Mutating a nanobody against a DUF2513 domain-containing protein

The target was a DUF2513 domain-containing protein, or possibly one domain of it, and the binder was a nanobody of 117 residues.

Target sequence: MQTDLEYLKGMLGVFIKAGGPLISANDLKKAGYEISSDKGLFHYYQLIERGYISNHFLEIGDPKKLGLTIGLNEIREWPANVRLTSSGQEFAETLQQKDVFEKLKTISDQPLSVLKDVGVELLKSYAKKKFGLSD

Starting design: QVQLQESGGGLVQPGGSLRLSCAASGFTIRLYALRWYRQAPGEEREFVAFINWGNGNTNYADSVKGRFTISRDNGKNTLYLQMNSLKPEDTAVYFCVARFFDLPDSWGQGTQVTVSS

Predicted starting complex, target first:
Amino acid sequence: MQTDLEYLKGMLGVFIKAGGPLISANDLKKAGYEISSDKGLFHYYQLIERGYISNHFLEIGDPKKLGLTIGLNEIREWPANVRLTSSGQEFAETLQQKDVFEKLKTISDQPLSVLKDVGVELLKSYAKKKFGLSD
Amino acid sequence: QVQLQESGGGLVQPGGSLRLSCAASGFTIRLYALRWYRQAPGEEREFVAFINWGNGNTNYADSVKGRFTISRDNGKNTLYLQMNSLKPEDTAVYFCVARFFDLPDSWGQGTQVTVSS
Repeated sequence: MQTDLEYLKGMLGVFIKAGGPLISANDLKKAGYEISSDKGLFHYYQLIERGYISNHFLEIGDPKKLGLTIGLNEIREWPANVRLTSSGQEFAETLQQKDVFEKLKTISDQPLSVLKDVGVELLKSYAKKKFGLSD
Repeated sequence: QVQLQESGGGLVQPGGSLRLSCAASGFTIRLYALRWYRQAPGEEREFVAFINWGNGNTNYADSVKGRFTISRDNGKNTLYLQMNSLKPEDTAVYFCVARFFDLPDSWGQGTQVTVSS
């Protein structure tokens, strides 16, 4: 399964648009991003692996603490309180900028850490151009 | 602001070696395609070596293959050119150049390399 940046933008958008500092797997599912589905799990695991998602205790890296129950033949959701880490917030913001997002789609086969670093660099470059700071 | 500063040039005898450095500031060189160019007096700028962003694939001008090695240290944010078996024909001002997507290339000021017989 390949990374779908449109899907990631939408999933991370649920965190961005939330009225409070925490969401749950139920909020993601209601918005169309079921983290126990094949597509949802694939993308959510990448976010977990990068340390872009934490719970309300600021724990990272463990799917069982981040809204997944993992059995032998079954993956289920539970409504863990989850949030974007600072790195996750930074990545989510690169996807919200239209021009940056379109460029990132051209290299969507890269690891999320590379996409974040490129996205941040693009934001800096476009900010310089917009405010007349570029050479 | 993207800035590049070359150093390590100088006078060297034929057959000698030099290592050029290009310190980058205002950007992360890992994300950029990087090149060395050179310009001898009265001549046009000439491609020397290339290292790609990400995977670090390299390419060289035929005149320097086997003698020159381009490399980078992402931790020091610095590009290098190792020049071995230098010849009088290698005498030039050497420039580092950085490219990011469709934005204009960023050039350094250059460093003089003189190979005197």

Residues are numbered sequentially along each chain, without an antibody numbering scheme. All structures and binding outcomes here were computed, not measured.

The starting design rested its three binding loops on a mostly helical surface. In CDR1, R30 formed a salt bridge with target D117, while L31 and Y32 met target E121. W53 in CDR2 lay against target I107 and Q110. In CDR3, F100 and F101 covered target V118 and L122, and D102 paired with target K103. Each design was compared with the parent sequence, meaning the best one so far.

1. T28I replaced a CDR1 threonine that had no steady contact with the target. Once it was introduced, the nanobody became a weaker predicted binder. No reliable pose emerged, and the contacts did not explain the loss.

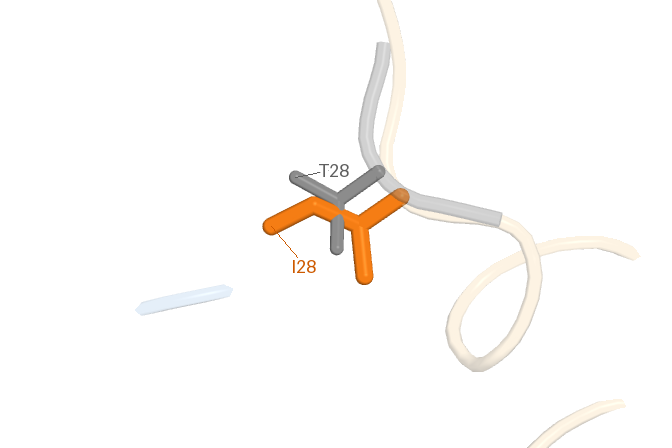
T28I, with the old side chain gray and the new one orange; target residues, blue in these close-ups, are too distant to appear here. Each close-up shows one of several predicted models, with close polar atoms joined by dashes; some don't hold up in repeat predictions, and the text doesn't count them.

2. L31N changed the CDR1 leucine that lay against target D117, V118 and E121. In the model, it appeared to leave the binder far worse at binding, with an uncertain placement. A polar amide was probably a poor cover for the nonpolar target V118.

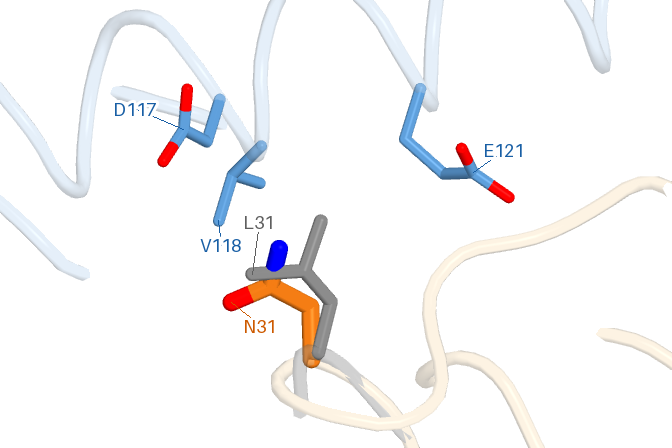
L31N overlaid on the parent's pose, with target D117, V118 and E121.

3. F27W+Y32F altered two CDR1 aromatics: F27 grazed target E121, and Y32 packed against it and hydrogen-bonded to it. With this pair, the binder was expected to bind much less tightly. Its position could not be settled. Phenylalanine lacks tyrosine's hydrogen-bonding hydroxyl, but the bulkier tryptophan could also have been responsible.

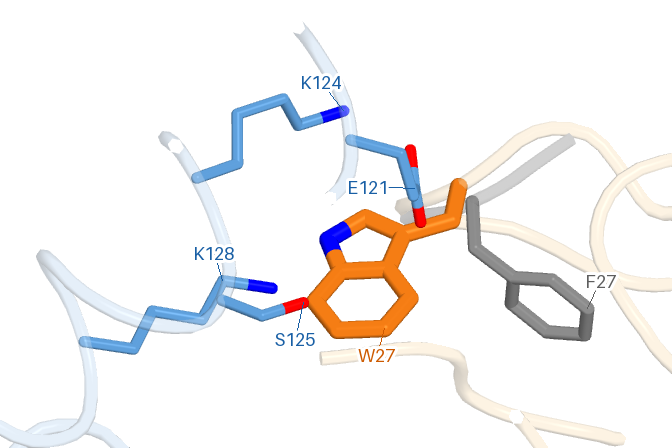
F27W overlaid on the parent's pose, with target E121, K124, S125 and K128.

4. G26F+F100M+D102I changed a CDR1 glycine without steady contacts, the CDR3 ring on target V118, E121 and L122, and the aspartate paired with target K103. Once these were introduced, the nanobody became a far weaker predicted binder, without a dependable pose. Isoleucine cannot form a salt bridge, though lost glycine flexibility or altered packing may have mattered too.

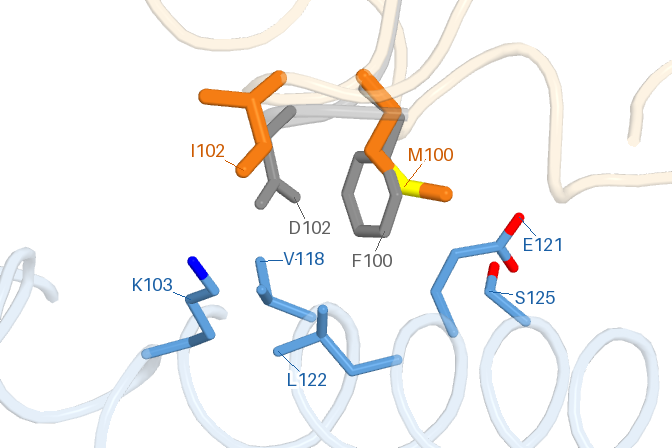
F100M and D102I overlaid on the parent's pose, with target K103, V118, E121, L122 and S125.

5. R30K exchanged the CDR1 arginine that bridged to target D117. In the model, it appeared to leave the binder about as good at binding as before. The lysine only brushed target D117, suggesting that a firm salt bridge was dispensable here, at least with the positive charge retained. The parent sequence kept arginine.

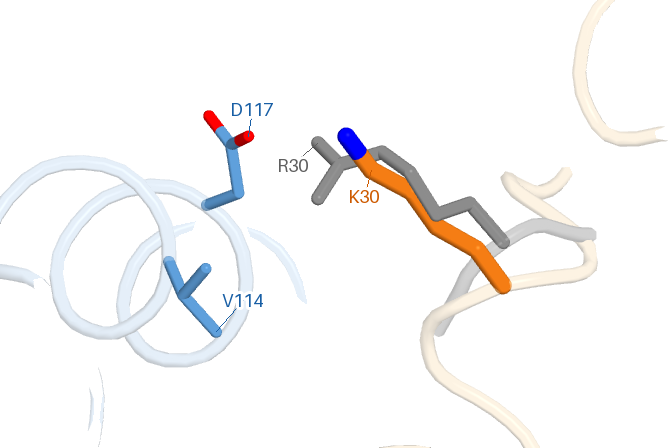
R30K beside target V114 and D117.

6. F101V replaced the CDR3 ring that pressed on target K103, V118 and L122. With it, the binder was expected to bind much less tightly. No trustworthy pose was found. Valine is hydrophobic but short and branched near the backbone, so it probably could not span this patch.

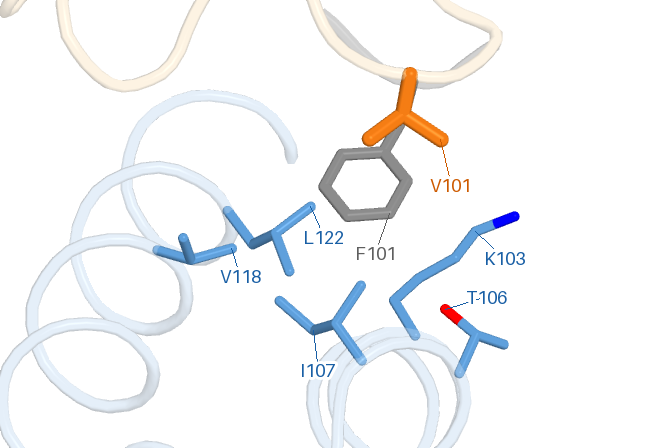
F101V overlaid on the parent's pose, with target K103, T106, I107, V118 and L122.

7. F27V+T28I changed neighbors in CDR1, where F27 skimmed target E121 and T28 made no lasting contact. Once both were introduced, the nanobody became a weaker predicted binder. The pose was unresolved, as with T28I alone, leaving the valine's role unclear.

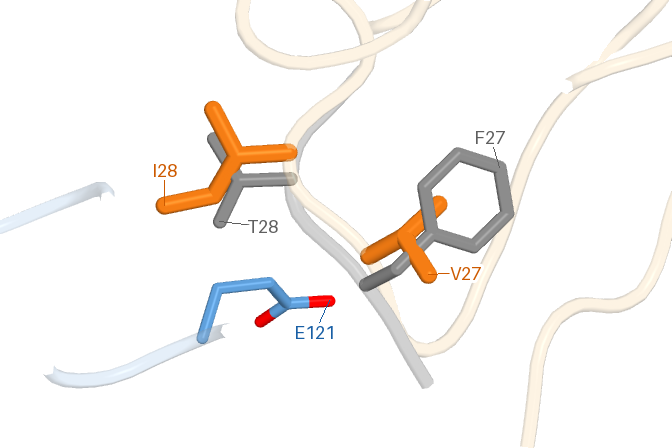
F27V and T28I near target E121.

8. F100L+F101M replaced both CDR3 rings, which shared target V118 and L122 and reached target E121 and K103, respectively. In the model, the pair appeared to leave the binder better at binding, and this design became the parent sequence. L100 lay on target E121 and L122, M101 on target K103 and L122, and the binder's L103 joined them on that leucine. Both mutated positions lost target V118, while binder L31 and Y32 stopped packing on target E121. Flexible, fairly long side chains may have fitted around target L122 better than rigid rings, but neither mutation was tested alone.

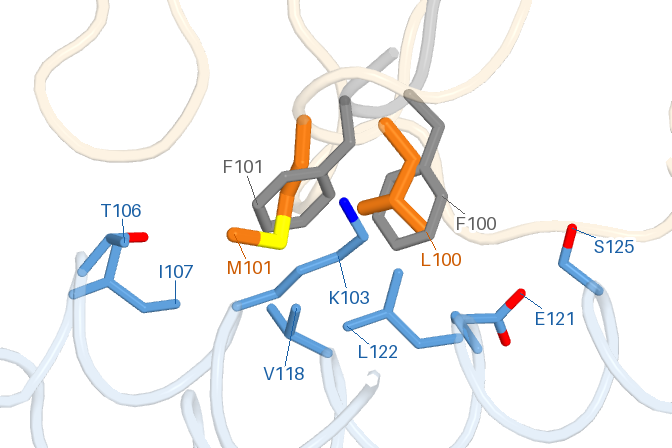
F100L and F101M with target K103, I107, V118, E121 and L122.

9. F27V+T28I was applied to the new parent sequence, in which F27 still grazed target E121 and T28 had no steady partner. With the pair, the binder was expected to bind less tightly. V27 just reached target E121, and I28 just reached target D117. Such glancing contacts probably offered little in return for altering the loop.

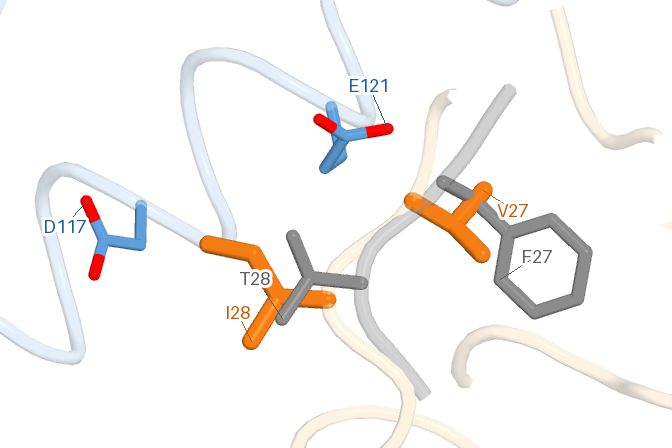
F27V and T28I near target D117 and E121.

10. L31F+L100E+L103F changed three binder leucines: L31 on target D117 and V118, L100 on target E121 and L122, and L103 on target L122 and Y126. Once these were introduced, the nanobody became a far weaker predicted binder, with no reliable placement. The new glutamate may have been repelled by target E121, and either ring could have crowded the interface.

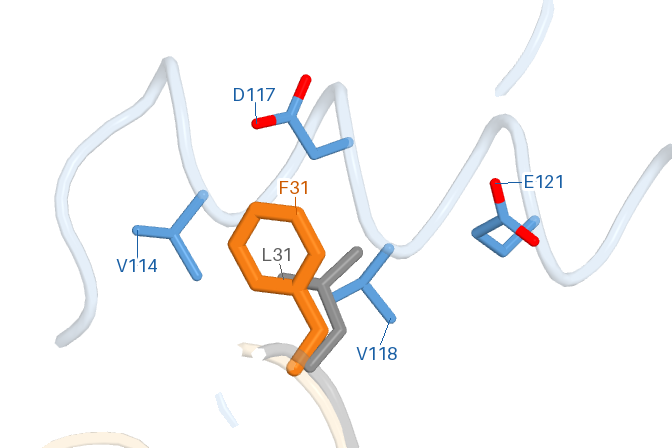
L31F overlaid on the parent's pose, with target V114, D117, V118 and E121.

11. L31F+D102N+L103A altered the binder's contacts with target D117 and V118, its salt bridge to target K103, and its packing on target L122 and Y126, respectively. In the model, the trio appeared to leave the binder far worse at binding, and its pose was uncertain. Crowding at position 31, the neutralized charge and the shortened leucine were all plausible causes.

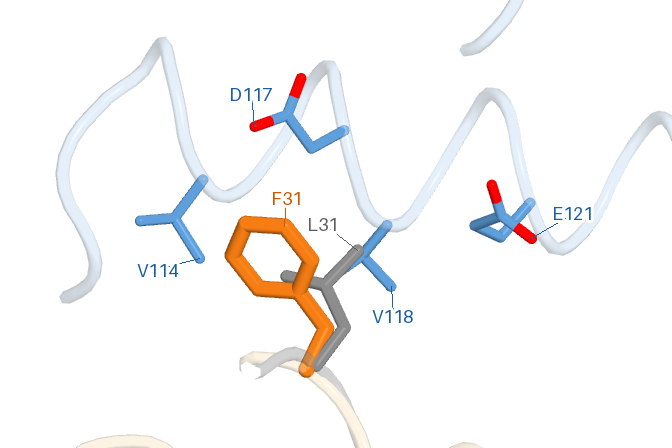
L31F overlaid on the parent's pose, with target V114, D117, V118 and E121.

12. F27V alone replaced the CDR1 ring that lightly touched target E121. With it, the binder was expected to bind less tightly. The valine remained marginal to that glutamate, while binder M101 gained packing on target V118. These contacts did not account for the decline.

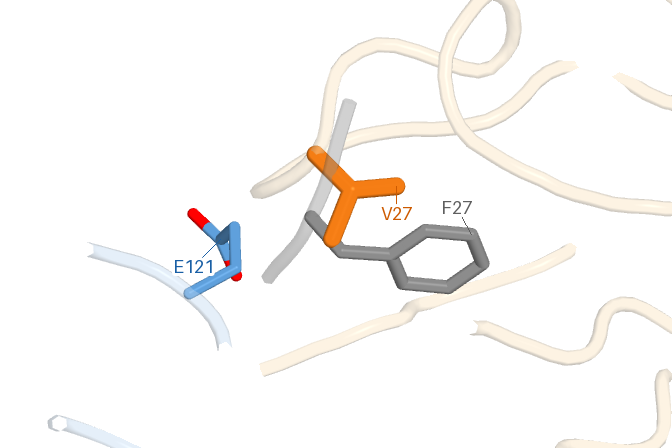
F27V near target E121.

13. T28I alone changed the CDR1 threonine, still without a steady target contact. Once it was introduced, the nanobody became a weaker predicted binder. As in design 1, there was no dependable pose to explain why.

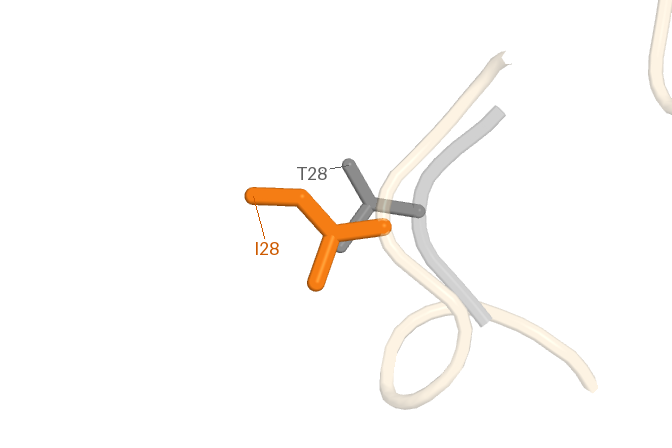
T28I overlaid on the parent's pose, with no target residue near enough to draw.

14. T28I+L31A+W53F changed that threonine, the CDR1 leucine on target D117 and V118, and the CDR2 tryptophan on target I107 and Q110. In the model, the combination appeared to leave the binder far better at binding, and it became the parent sequence. I28 packed on target D117 and E121, with a backbone hydrogen bond to the latter. A31 touched target D117, V118 and E121, while F53 kept the tryptophan's partners and added target V114 and V118. Elsewhere in the binder, R30 hydrogen-bonded to the backbone of target S113, Y32 and M101 regained packing on target E121 and V118, respectively, and L103 left target L122. Smaller side chains at 31 and 53 may have let the loops sit closer, bringing I28 into reach, although neither reduction was tested separately.

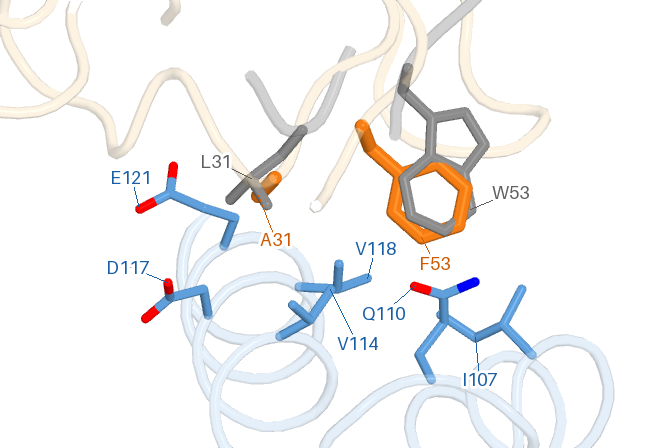
L31A and W53F with target I107, Q110, V114, D117, V118 and E121.

15. F27M+R30Y+F53H replaced the ring grazing target E121 and K124, the arginine bonded to target S113 and D117, and the ring on target I107, Q110, V114 and V118. With these mutations, the binder was expected to bind less tightly. M27 skimmed target E121, and Y30 lay on target S113, V114 and D117 without the arginine's bonds. H53 retained only target Q110. The more polar histidine probably suited the hydrophobic patch poorly, though the other mutations may have contributed.

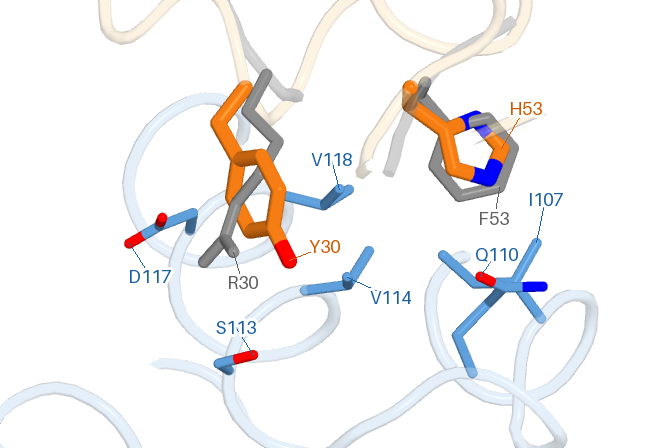
R30Y and F53H with target I107, Q110, S113, V114, D117 and V118.

16. F27V replaced the CDR1 ring, now brushing target E121 and K124. Once it was introduced, the nanobody became a tighter predicted binder, and the mutation was kept. V27 packed on target E121, and binder I28 extended to target V120. The same mutation had been unfavorable in design 12, so its benefit probably depended on the closer fit proposed for design 14.

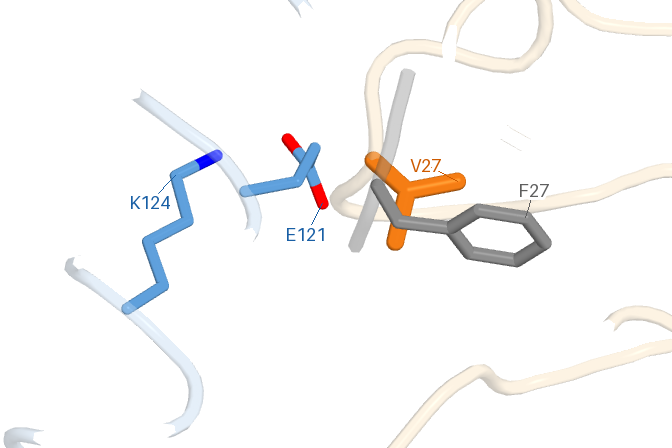
F27V near target E121 and K124.

Design 16 was the best overall, carrying F27V+T28I+L31A+W53F+F100L+F101M. It was predicted to bind far better than the starting design, and its interface was modelled with confidence.

Final sequence: QVQLQESGGGLVQPGGSLRLSCAASGVIIRAYALRWYRQAPGEEREFVAFINFGNGNTNYADSVKGRFTISRDNGKNTLYLQMNSLKPEDTAVYFCVARLMDLPDSWGQGTQVTVSS

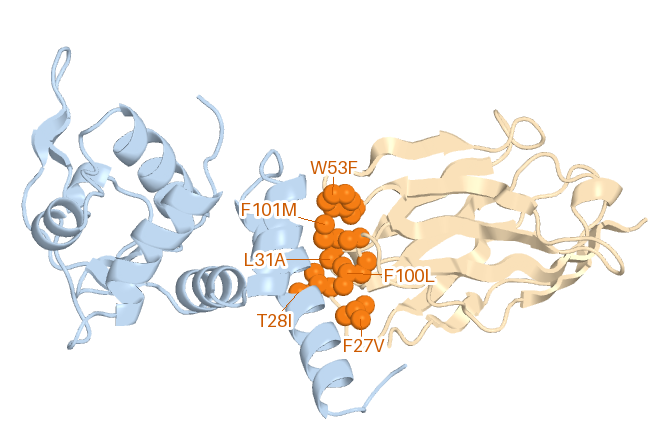
The final complex, with the target pale blue, the binder pale orange and the mutated side chains as orange spheres.

For this target, the predictions favored nonpolar cover over its I107, V114, V118 and L122, supplied by phenylalanine at binder position 53, leucine at 100 and methionine at 101. Around target D117 and E121, they favored a small residue at binder position 31, with valine at 27 and isoleucine at 28. Those two were unfavorable until positions 31 and 53 had been trimmed. The favored design also retained polar partners: binder Y32 for target E121, D102 for target K103, and R30 for target D117, where lysine did about as well in the starting design.

The predictions argued against asparagine at binder position 31 and a short valine at 101. Less certainly, because these mutations came in groups, they disfavored a ring at 31, histidine at 53, glutamate at 100, and removing the hydroxyl at 32 or the charge at 102.